# Designing a minibinder for a rhodanese domain-containing protein

The target is a rhodanese domain-containing protein from Mesangiospermae.

Target sequence: MEDQKNSLQEGVCLRKETMPLSTDVCLRKEKVQKSSTAVATTIDVHQAIDLIQSAGYSYLDVRTTEEFNEDHVAVENVLNVPYIFKTPEGRVKNPQFLEQVISACSKDVHLVVACQGGGRSLLASEELVNAGYEHIRNMGGGFSAWIENGLVTKNSKLVDL

Starting binder sequence: QLEEYLRIFRRLYRKGILTETQMMNHIYDFEEMYENERETLKSRRERRRLRRRYERIYRKYLRIYRRLRRRQQQ

In silico complex, binder last:
């Protein structure tokens, strides 16, 4: 289970050449279809594990890089793209969040999206759904719920409680 | 407290003065408040109860945020 770098750009998500988005047509069509029905589905940690193990879902951790590096879920396909940064000016949304997810995986990827407690990840999930991702699940309770249920983590410097 | 934070948030929303930056700050602060309170609890049952209470309040925040985003997208 200790797969160190399986989840990276050469395996799951491709470096697909991306066309610059034409601002006009795609955005208008997407906006009309998604504006009122773009609600991300929230699932619990047990449902999330089932999807990861049985249905090929990858785990998208939207916590800060610092939070991720300290400890994160021990699943084979895990990505970290922060949704909110801490800066000297305060907390700021990552303005490149969507671009970074697009670069890290394809649009038909199946993602369980999670943060520490489920809040940041719900916002991130809604942004992904609005951008046309169709297989997004927000993990309610986040990484805290993962730990609470005794599930395995990587870089666990605090192995016991 | 968590409920007081939600009350303030709703007031700002009703007055039309809630910005996206304020939304990000509130979301992050809620998560920090949750984690800080969780650290003081010793039993799994108490922690589970806190998590459910936090999630309930947090969903109310997100409903407000969704309404703001819809208005801005029009």
């Amino acid at each position: 289970m200790e797969d160190q770098k399986n989840s990276l750009q050469e395996g799951v998500c491709l470096r697909k050449e991306t066309m610059p988005l034409s601002t006009d047509v795609c955005l208008r069509k997407e906006k009309v279809q998604k504006s009122s029905t773009a609600v991300a589905t929230t699932i619990d940690v047990h449902q999330a594990i089932d999807l990861i193990q049985s249905a090929g879902y990858s785990y998208l951790d939207v916590r800060t890089t610092e939070e991720f590096n300290e400890d994160h879920v021990a699943v084979e396909n895990v990505l970290n793209v922060p949704y909110i940064f801490k800066t000297p000016e305060g907390r700021v949304k990552n303005p490149q969040f969507l671009e970074q997810v697009i670069s890290a995986c394809s649009k038909d990827v199946h993602l369980v999206v999670a943060c520490q407690g489920g809040g940041r990840s719900l916002l991130a999930s809604e942004e992904l759904v609005n951008a046309g991702y169709e297989h997004i699940r927000n993990m309610g309770g986040g990484f805290s719920a993962w730990i609470e249920n005794g599930l395995v983590t990587k870089n666990s410097k605090l192995v016991d409680l | 407290q968590l409920e007081e934070y939600l009350r303030i948030f709703r007031r700002l929303y009703r007055k039309g003065i809630l910005t996206e930056t304020q939304m990000m700050n509130h979301i992050y602060d809620f998560e920090e408040m949750y984690e800080n309170e969780r650290e003081t609890l010793k039993s799994r049952r108490e922690r589970r109860r806190l998590r459910r209470r936090y999630e309930r309040i947090y969903r109310k925040y997100l409903r407000i945020y969704r309404r703001l985003r819809r208005r801005q997208q029009q």

None of these binders has been made or tested; their structures and binding effects are all predictions.

## Candidate 1

Q: Binder Glu20 grazes target Lys93, and binder Tyr58 lies against target Gly118 and Gly119. What follows from changing Glu20 to Ala and Tyr58 to His?

A: A predicted loss against the reference, the best design so far, which here is the starting binder. No reliable bound arrangement emerges. Histidine may cover the glycines less well, though either change could be responsible.

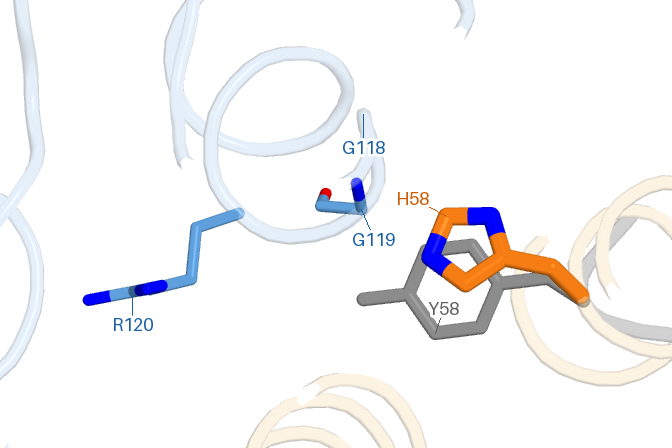
Tyr58 to His, overlaid on the reference pose near target Gly118 and Gly119, with the old side chain gray, the new one orange and target residues blue. Dashes in these pictures mark polar contacts in a single prediction; the text counts only contacts that most of the models share.

## Candidate 2

Q: Binder Glu32 forms a salt bridge with target Arg91, while binder Glu35 touches target Gln116 and hydrogen-bonds to Ser144. How do Glu32 to Asp and Glu35 to Asn fare?

A: They are predicted to diminish binding. The binder's placement becomes uncertain, perhaps because the shorter side chains cannot reach their partners.

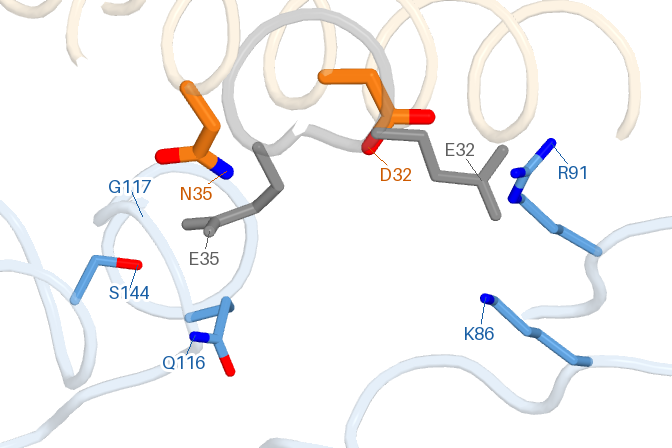
Glu32 to Asp and Glu35 to Asn, with target Arg91, Gln116 and Ser144.

## Candidate 3

Q: Binder Tyr34 just brushes target Ser144, and binder Arg48 has no lasting target contact. What about Tyr34 to Arg and Arg48 to Asn?

A: The result is a predicted loss, without a dependable pose. The sparse original contacts do not explain it.

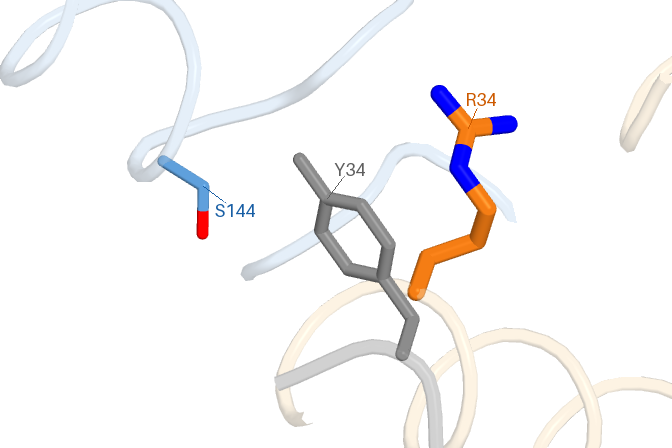
Tyr34 to Arg, with target Ser144.

## Candidate 4

Q: Binder Tyr28 rests against target Ile84, Arg91 and Arg120; binder Tyr54 skims target Gly117. What happens with Tyr28 to Arg and Tyr54 to Arg?

A: Predicted binding falls, and the binder cannot be placed confidently. A positive charge at position 28 would plausibly repel the target's arginines.

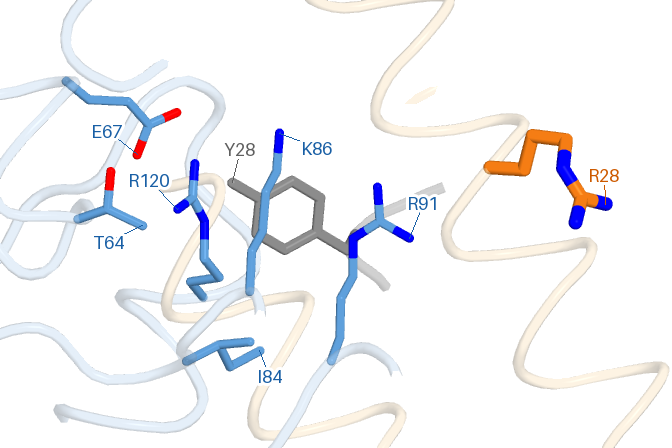
Tyr28 to Arg, overlaid on the reference pose near target Ile84, Arg91 and Arg120.

## Candidate 5

Q: On the binder's third helix, Glu55 lightly contacts target Gly141, and Leu62 meets target Leu122 and Leu123. What do Glu55 to Met and Leu62 to Val do?

A: They bring a large predicted gain, and this candidate becomes the reference. Met55 settles on target Gly140, while Val62 keeps contact with target Leu122. Binder Asn25 and Glu31 add hydrogen bonds to target Arg91 and Gln116, respectively. Glycines leave the backbone exposed, so an uncharged methionine there, along with a smaller residue at 62, may seat the helix better. Neither change is tried alone.

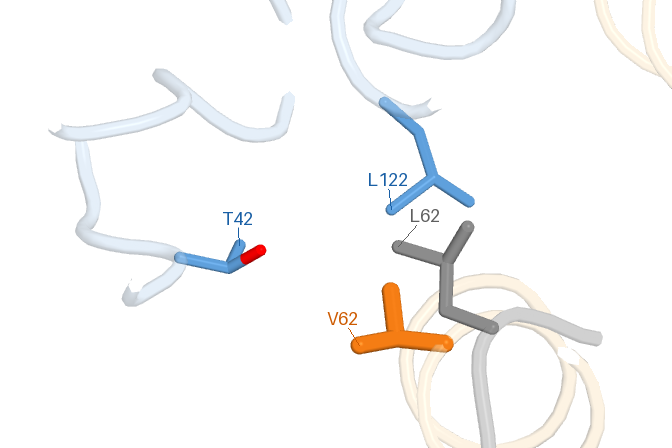
Leu62 to Val near target Thr42 and Leu122, with the old binder overlaid on the new pose.

## Candidate 6

Q: Binder Glu35 still contacts target Gln116 and Ser144. Binder Tyr58 now covers target Gly118 and Gly140, hydrogen-bonding to Asn138 and the Gly118 backbone. What comes of Glu35 to Asp and Tyr58 to Glu?

A: A large predicted loss, with no trustworthy pose. A charged carboxylate is probably a poor substitute for a flat ring lying on backbone, and shortening residue 35 may add to the cost.

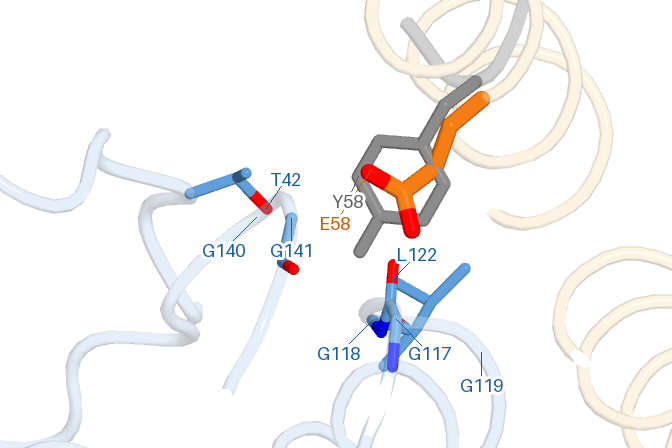
Tyr58 to Glu, overlaid on the reference pose near target Gly118 and Gly140.

## Candidate 7

Q: Binder Arg51 touches target Ala145 and pairs with Glu148; binder Met55 sits on target Gly140. How does the design respond to Arg51 to Asn and Met55 to His?

A: The pair is predicted to diminish binding sharply. No clear arrangement remains, possibly because a salt bridge and flexible nonpolar packing disappear together.

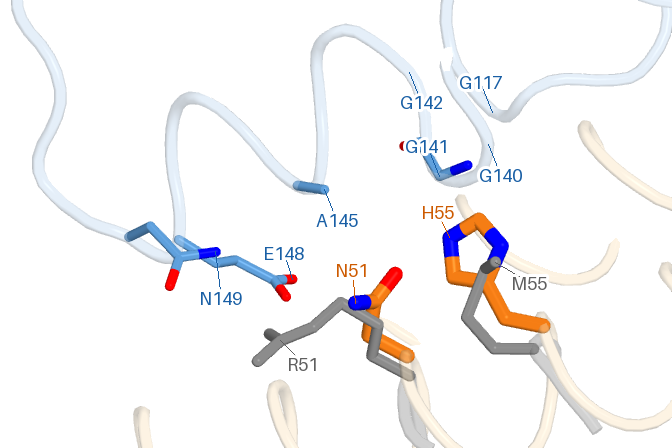
Arg51 to Asn and Met55 to His, overlaid on the reference pose near target Gly140, Ala145 and Glu148.

## Candidate 8

Q: Binder Glu35 reaches target Gln116 and Ser144, and binder Arg51 reaches target Ala145 and Glu148. What is the effect of Glu35 to Leu and Arg51 to Glu?

A: It is a predicted loss. In a shifted pose, Leu35 contacts target Gln116 and Gly117, Glu51 moves onto target Gly140 and Gly141, and binder Asp29 loses its salt bridge to target Arg91. Repulsion between Glu51 and target Glu148 may drive the shift.

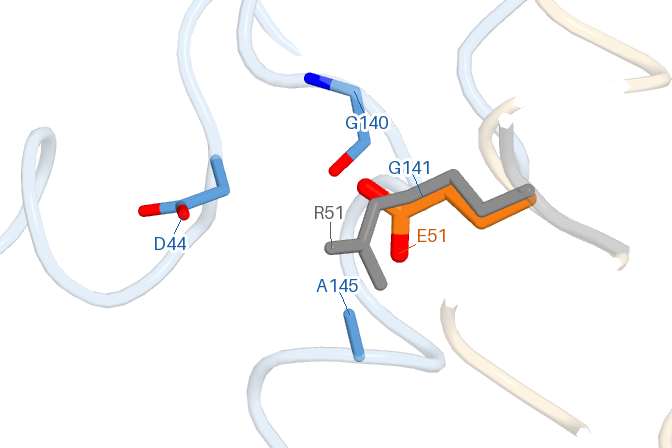
Arg51 to Glu near target Gly140 and Gly141, with the old binder overlaid on the new pose.

## Candidate 9

Q: Binder Glu31 hydrogen-bonds to the backbone of target Gln116, Gly117, Gly119 and Arg120, and pairs with the Arg120 charge. Binder Tyr54 lies on target Gly117 and bonds to its backbone. What about Glu31 to Asp and Tyr54 to Asp?

A: Predicted binding drops steeply, leaving the pose unresolved. Asp31 keeps the charge but may be too short for this backbone cradle, while Asp54 removes a ring and adds another acid nearby.

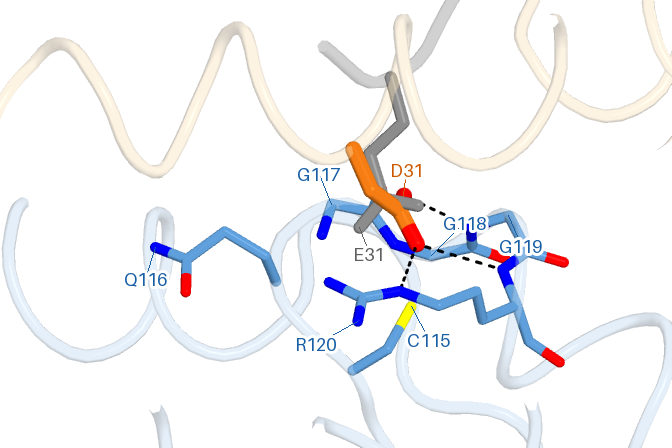
Glu31 to Asp, with target Cys115 through Arg120.

## Candidate 10

Q: Binder Glu35 contacts target Gln116 and Ser144, while binder Arg51 contacts target Ala145 and Glu148. How do Glu35 to Ile and Arg51 to Phe compare?

A: They are predicted to boost binding, and both pass into the new reference. Ile35 rests on target Gln116, and Phe51 spreads across target Ser144, Ala145 and Glu148. Binder Tyr65 also gains a hydrogen bond to target Glu126. Nonpolar packing seems to outweigh the polar bonds given up, though each change's share is unknown.

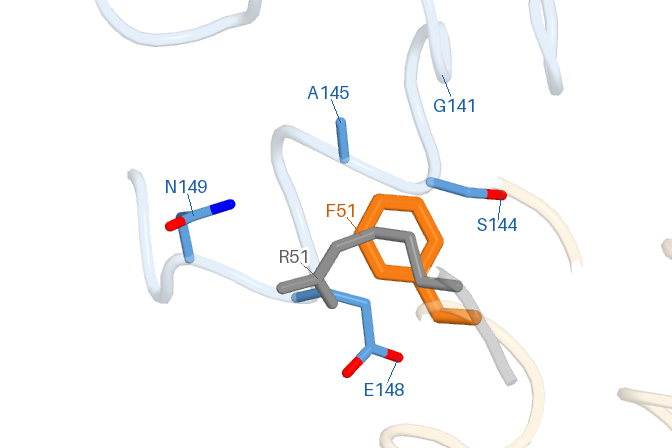
Arg51 to Phe, with target Ser144, Ala145 and Glu148.

## Candidate 11

Q: Glu3, on the binder's first helix, has no persistent target partner; binder Met24 touches target Ile84 and Leu123. What follows from Glu3 to Arg and Met24 to Ala?

A: A predicted loss follows. Arg3 also lacks a partner, Ala24 reaches only target Leu123, and binder Tyr28 loses its hydrogen bond to target Arg120. Reduced hydrophobic reach at position 24 is the likelier cause.

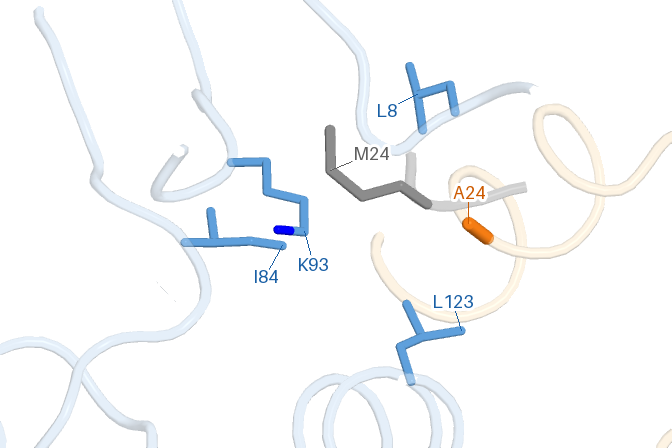
Met24 to Ala, with target Ile84 and Leu123.

## Candidate 12

Q: Binder Asp29 pairs with target Arg91. Binder Tyr65 lies against target Val39, Leu122, Leu123 and Glu126, hydrogen-bonding to the last. What do Asp29 to Tyr and Tyr65 to Leu bring?

A: They are predicted to diminish binding. The binder shifts, with Tyr29 only grazing target Thr18 and Leu65 scarcely reaching target Leu122. Losing the salt bridge, the ring's broad coverage, or both could account for this.

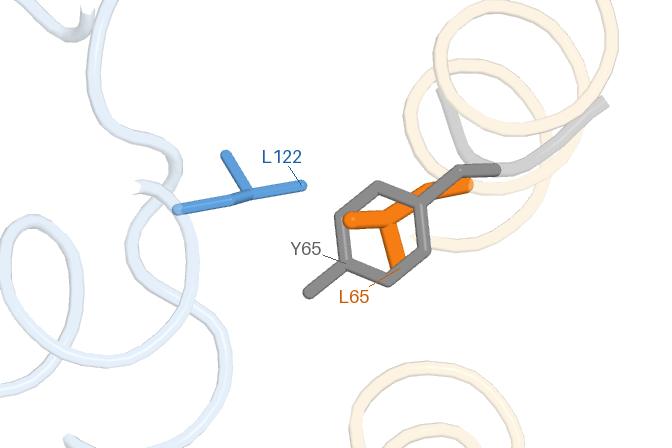
Tyr65 to Leu near target Leu122, with the old binder overlaid on the new pose.

## Candidate 13

Q: Binder Glu31 occupies the target's backbone cradle between Gln116 and Arg120, and binder Arg38 forms a salt bridge with target Glu148. What happens with Glu31 to Leu and Arg38 to Lys?

A: Predicted binding is about unchanged, and the reference stays. The binder adopts a different pose in which neither new residue steadily contacts the target. The contacts do not explain the tie, which says little about whether the original pose can spare Glu31.

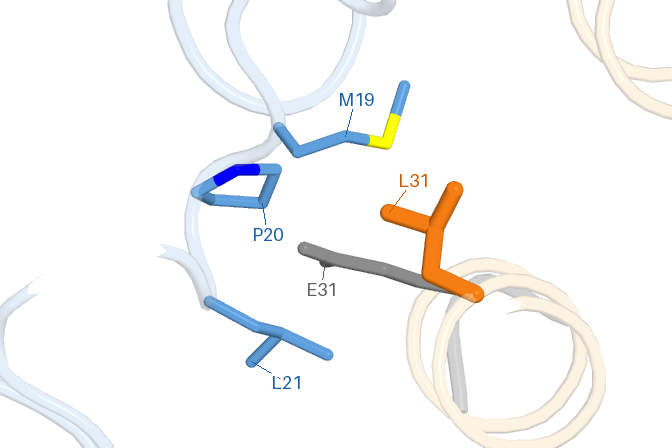
Glu31 to Leu, with target Met19, Pro20 and Leu21 and the old binder overlaid on the new pose.

## Candidate 14

Q: Binder Tyr28 contacts target Ile84, Arg91 and Arg120, and binder Tyr65 spans target Val39, Leu122, Leu123 and Glu126. Both also make hydrogen bonds. How do Tyr28 to Leu and Tyr65 to Phe fare?

A: The prediction is roughly level, so the reference is kept. In a shifted pose, Leu28 retains its packing partners and adds target Leu123, while Phe65 retains all but target Val39. Packing may matter more here than the tyrosine hydroxyls, although new hydrogen bonds elsewhere could compensate.

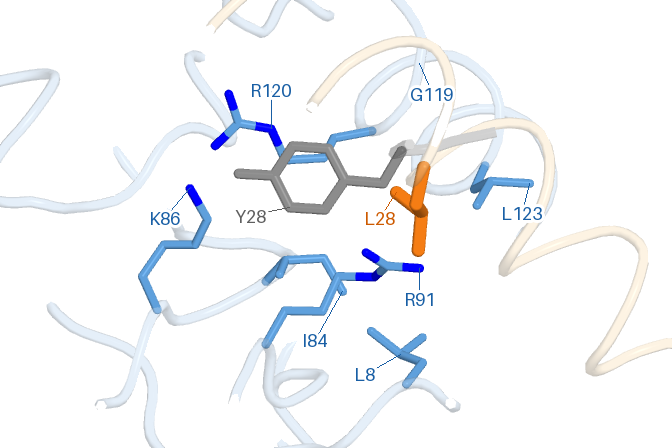
Tyr28 to Leu, with target Ile84, Arg91, Arg120 and Leu123.

## Candidate 15

Q: Binder Ile27 touches target Gly119 and Leu123. Binder Tyr58 covers target Gly118 and Gly140, with hydrogen bonds to Gly118 and Asn138. What about Ile27 to Met and Tyr58 to Phe?

A: This gives a predicted loss. Met27 misses target Leu123, and Phe58 covers the same glycines without the hydrogen bonds. The hydroxyl probably matters, but its effect cannot be separated from that of position 27.

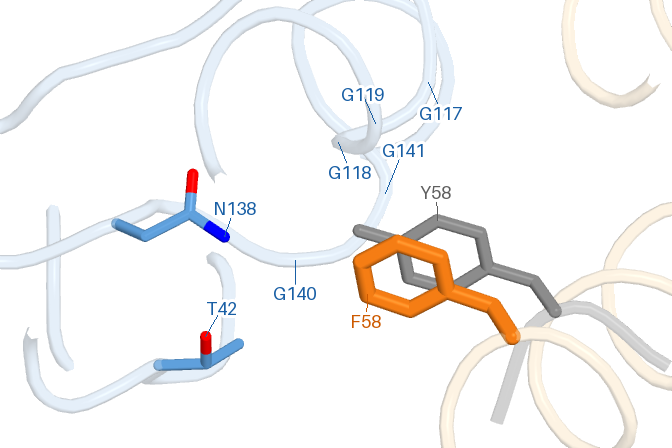
Tyr58 to Phe, with target Gly118, Asn138 and Gly140.

## Candidate 16

Q: Binder Asn25 and Asp29 both engage target Arg91, through hydrogen bonds and a salt bridge respectively. What results from Asn25 to Glu and Asp29 to Trp?

A: Binding is predicted to weaken. The pose moves, bringing Glu25 against target Cys13 and Trp29 against target Leu14, Lys16 and Met19. These contacts apparently fail to make up for the bonds to Arg91.

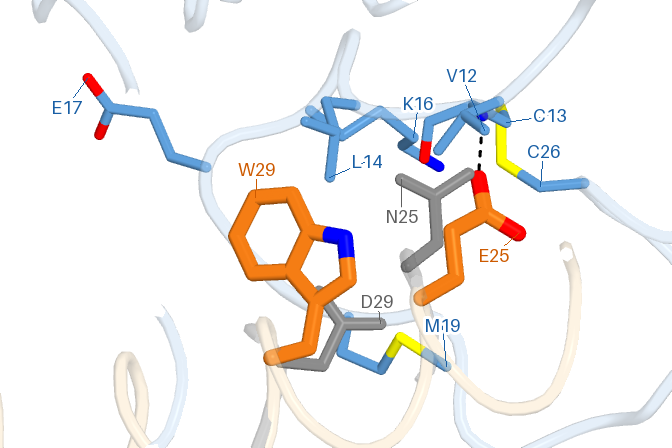
Asn25 to Glu and Asp29 to Trp near target Cys13, Leu14, Lys16 and Met19, with the old binder overlaid on the new pose.

## Candidate 17

Q: Binder Ile35 rests on target Gln116, and binder Tyr65 on target Val39, Leu122, Leu123 and Glu126. What do Ile35 to Asn and Tyr65 to Trp do?

A: Together they produce a predicted loss. Asn35 hydrogen-bonds to target Ser144, which binder Phe51 no longer touches, and Trp65 keeps only the target's leucines. The bulkier ring may fit less well, and asparagine may disturb the packing around Phe51.

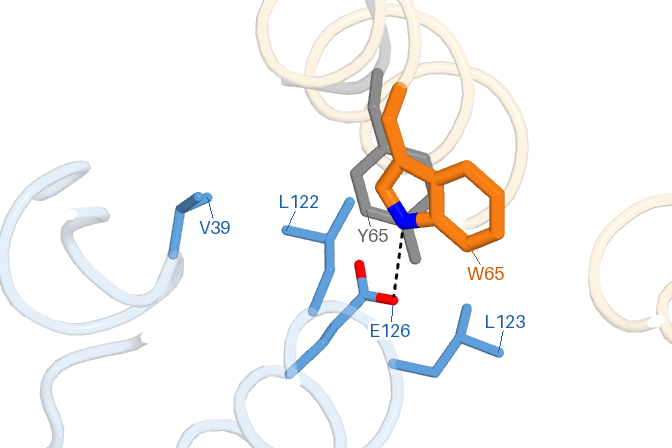
Tyr65 to Trp, with target Val39, Leu122, Leu123 and Glu126.

## The resulting design

Candidate 10 is the best overall, with a large predicted gain over the start and a confidently modelled interface. It carries Glu35 to Ile, Arg51 to Phe, Glu55 to Met and Leu62 to Val.

Final sequence: QLEEYLRIFRRLYRKGILTETQMMNHIYDFEEMYINERETLKSRRERRRLFRRYMRIYRKYVRIYRRLRRRQQQ

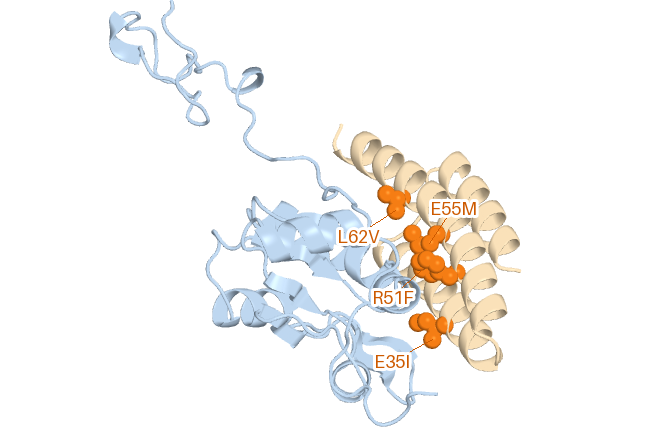
The final complex, with the target pale blue, the binder pale orange and side chains that differ from the start as orange spheres.

## What this target wants from a binder

Because the changes come in pairs, preferences at single positions are inferences.

On the binder's second helix, the predictions favor substantial hydrophobic side chains near target Ile84 and Leu123: Met24, Ile27, and Tyr or Leu at 28. Polar Asn25 and acidic Asp29 and Glu32 complement target Arg91. Binder Glu31 fills the backbone cradle in this pose, and Ile35 suits target Gln116 when accompanied by binder Phe51.

On the third helix, they favor uncharged packing. Binder Phe51 lies over target Ala145, binder Tyr54, Met55 and Tyr58 cover the glycine-rich loops, and compact Val62 sits by target Thr42. Tyr or Phe at 65 spans target Leu122, Leu123 and Glu126.

The predictions argue against putting charges in place of the binder's interface tyrosines, shortening its residues 24, 31 or 32, or placing Asn or Glu at 51. They also discourage bulky rings at 29, Leu or Trp at 65, and giving up the ring or hydroxyl of Tyr58.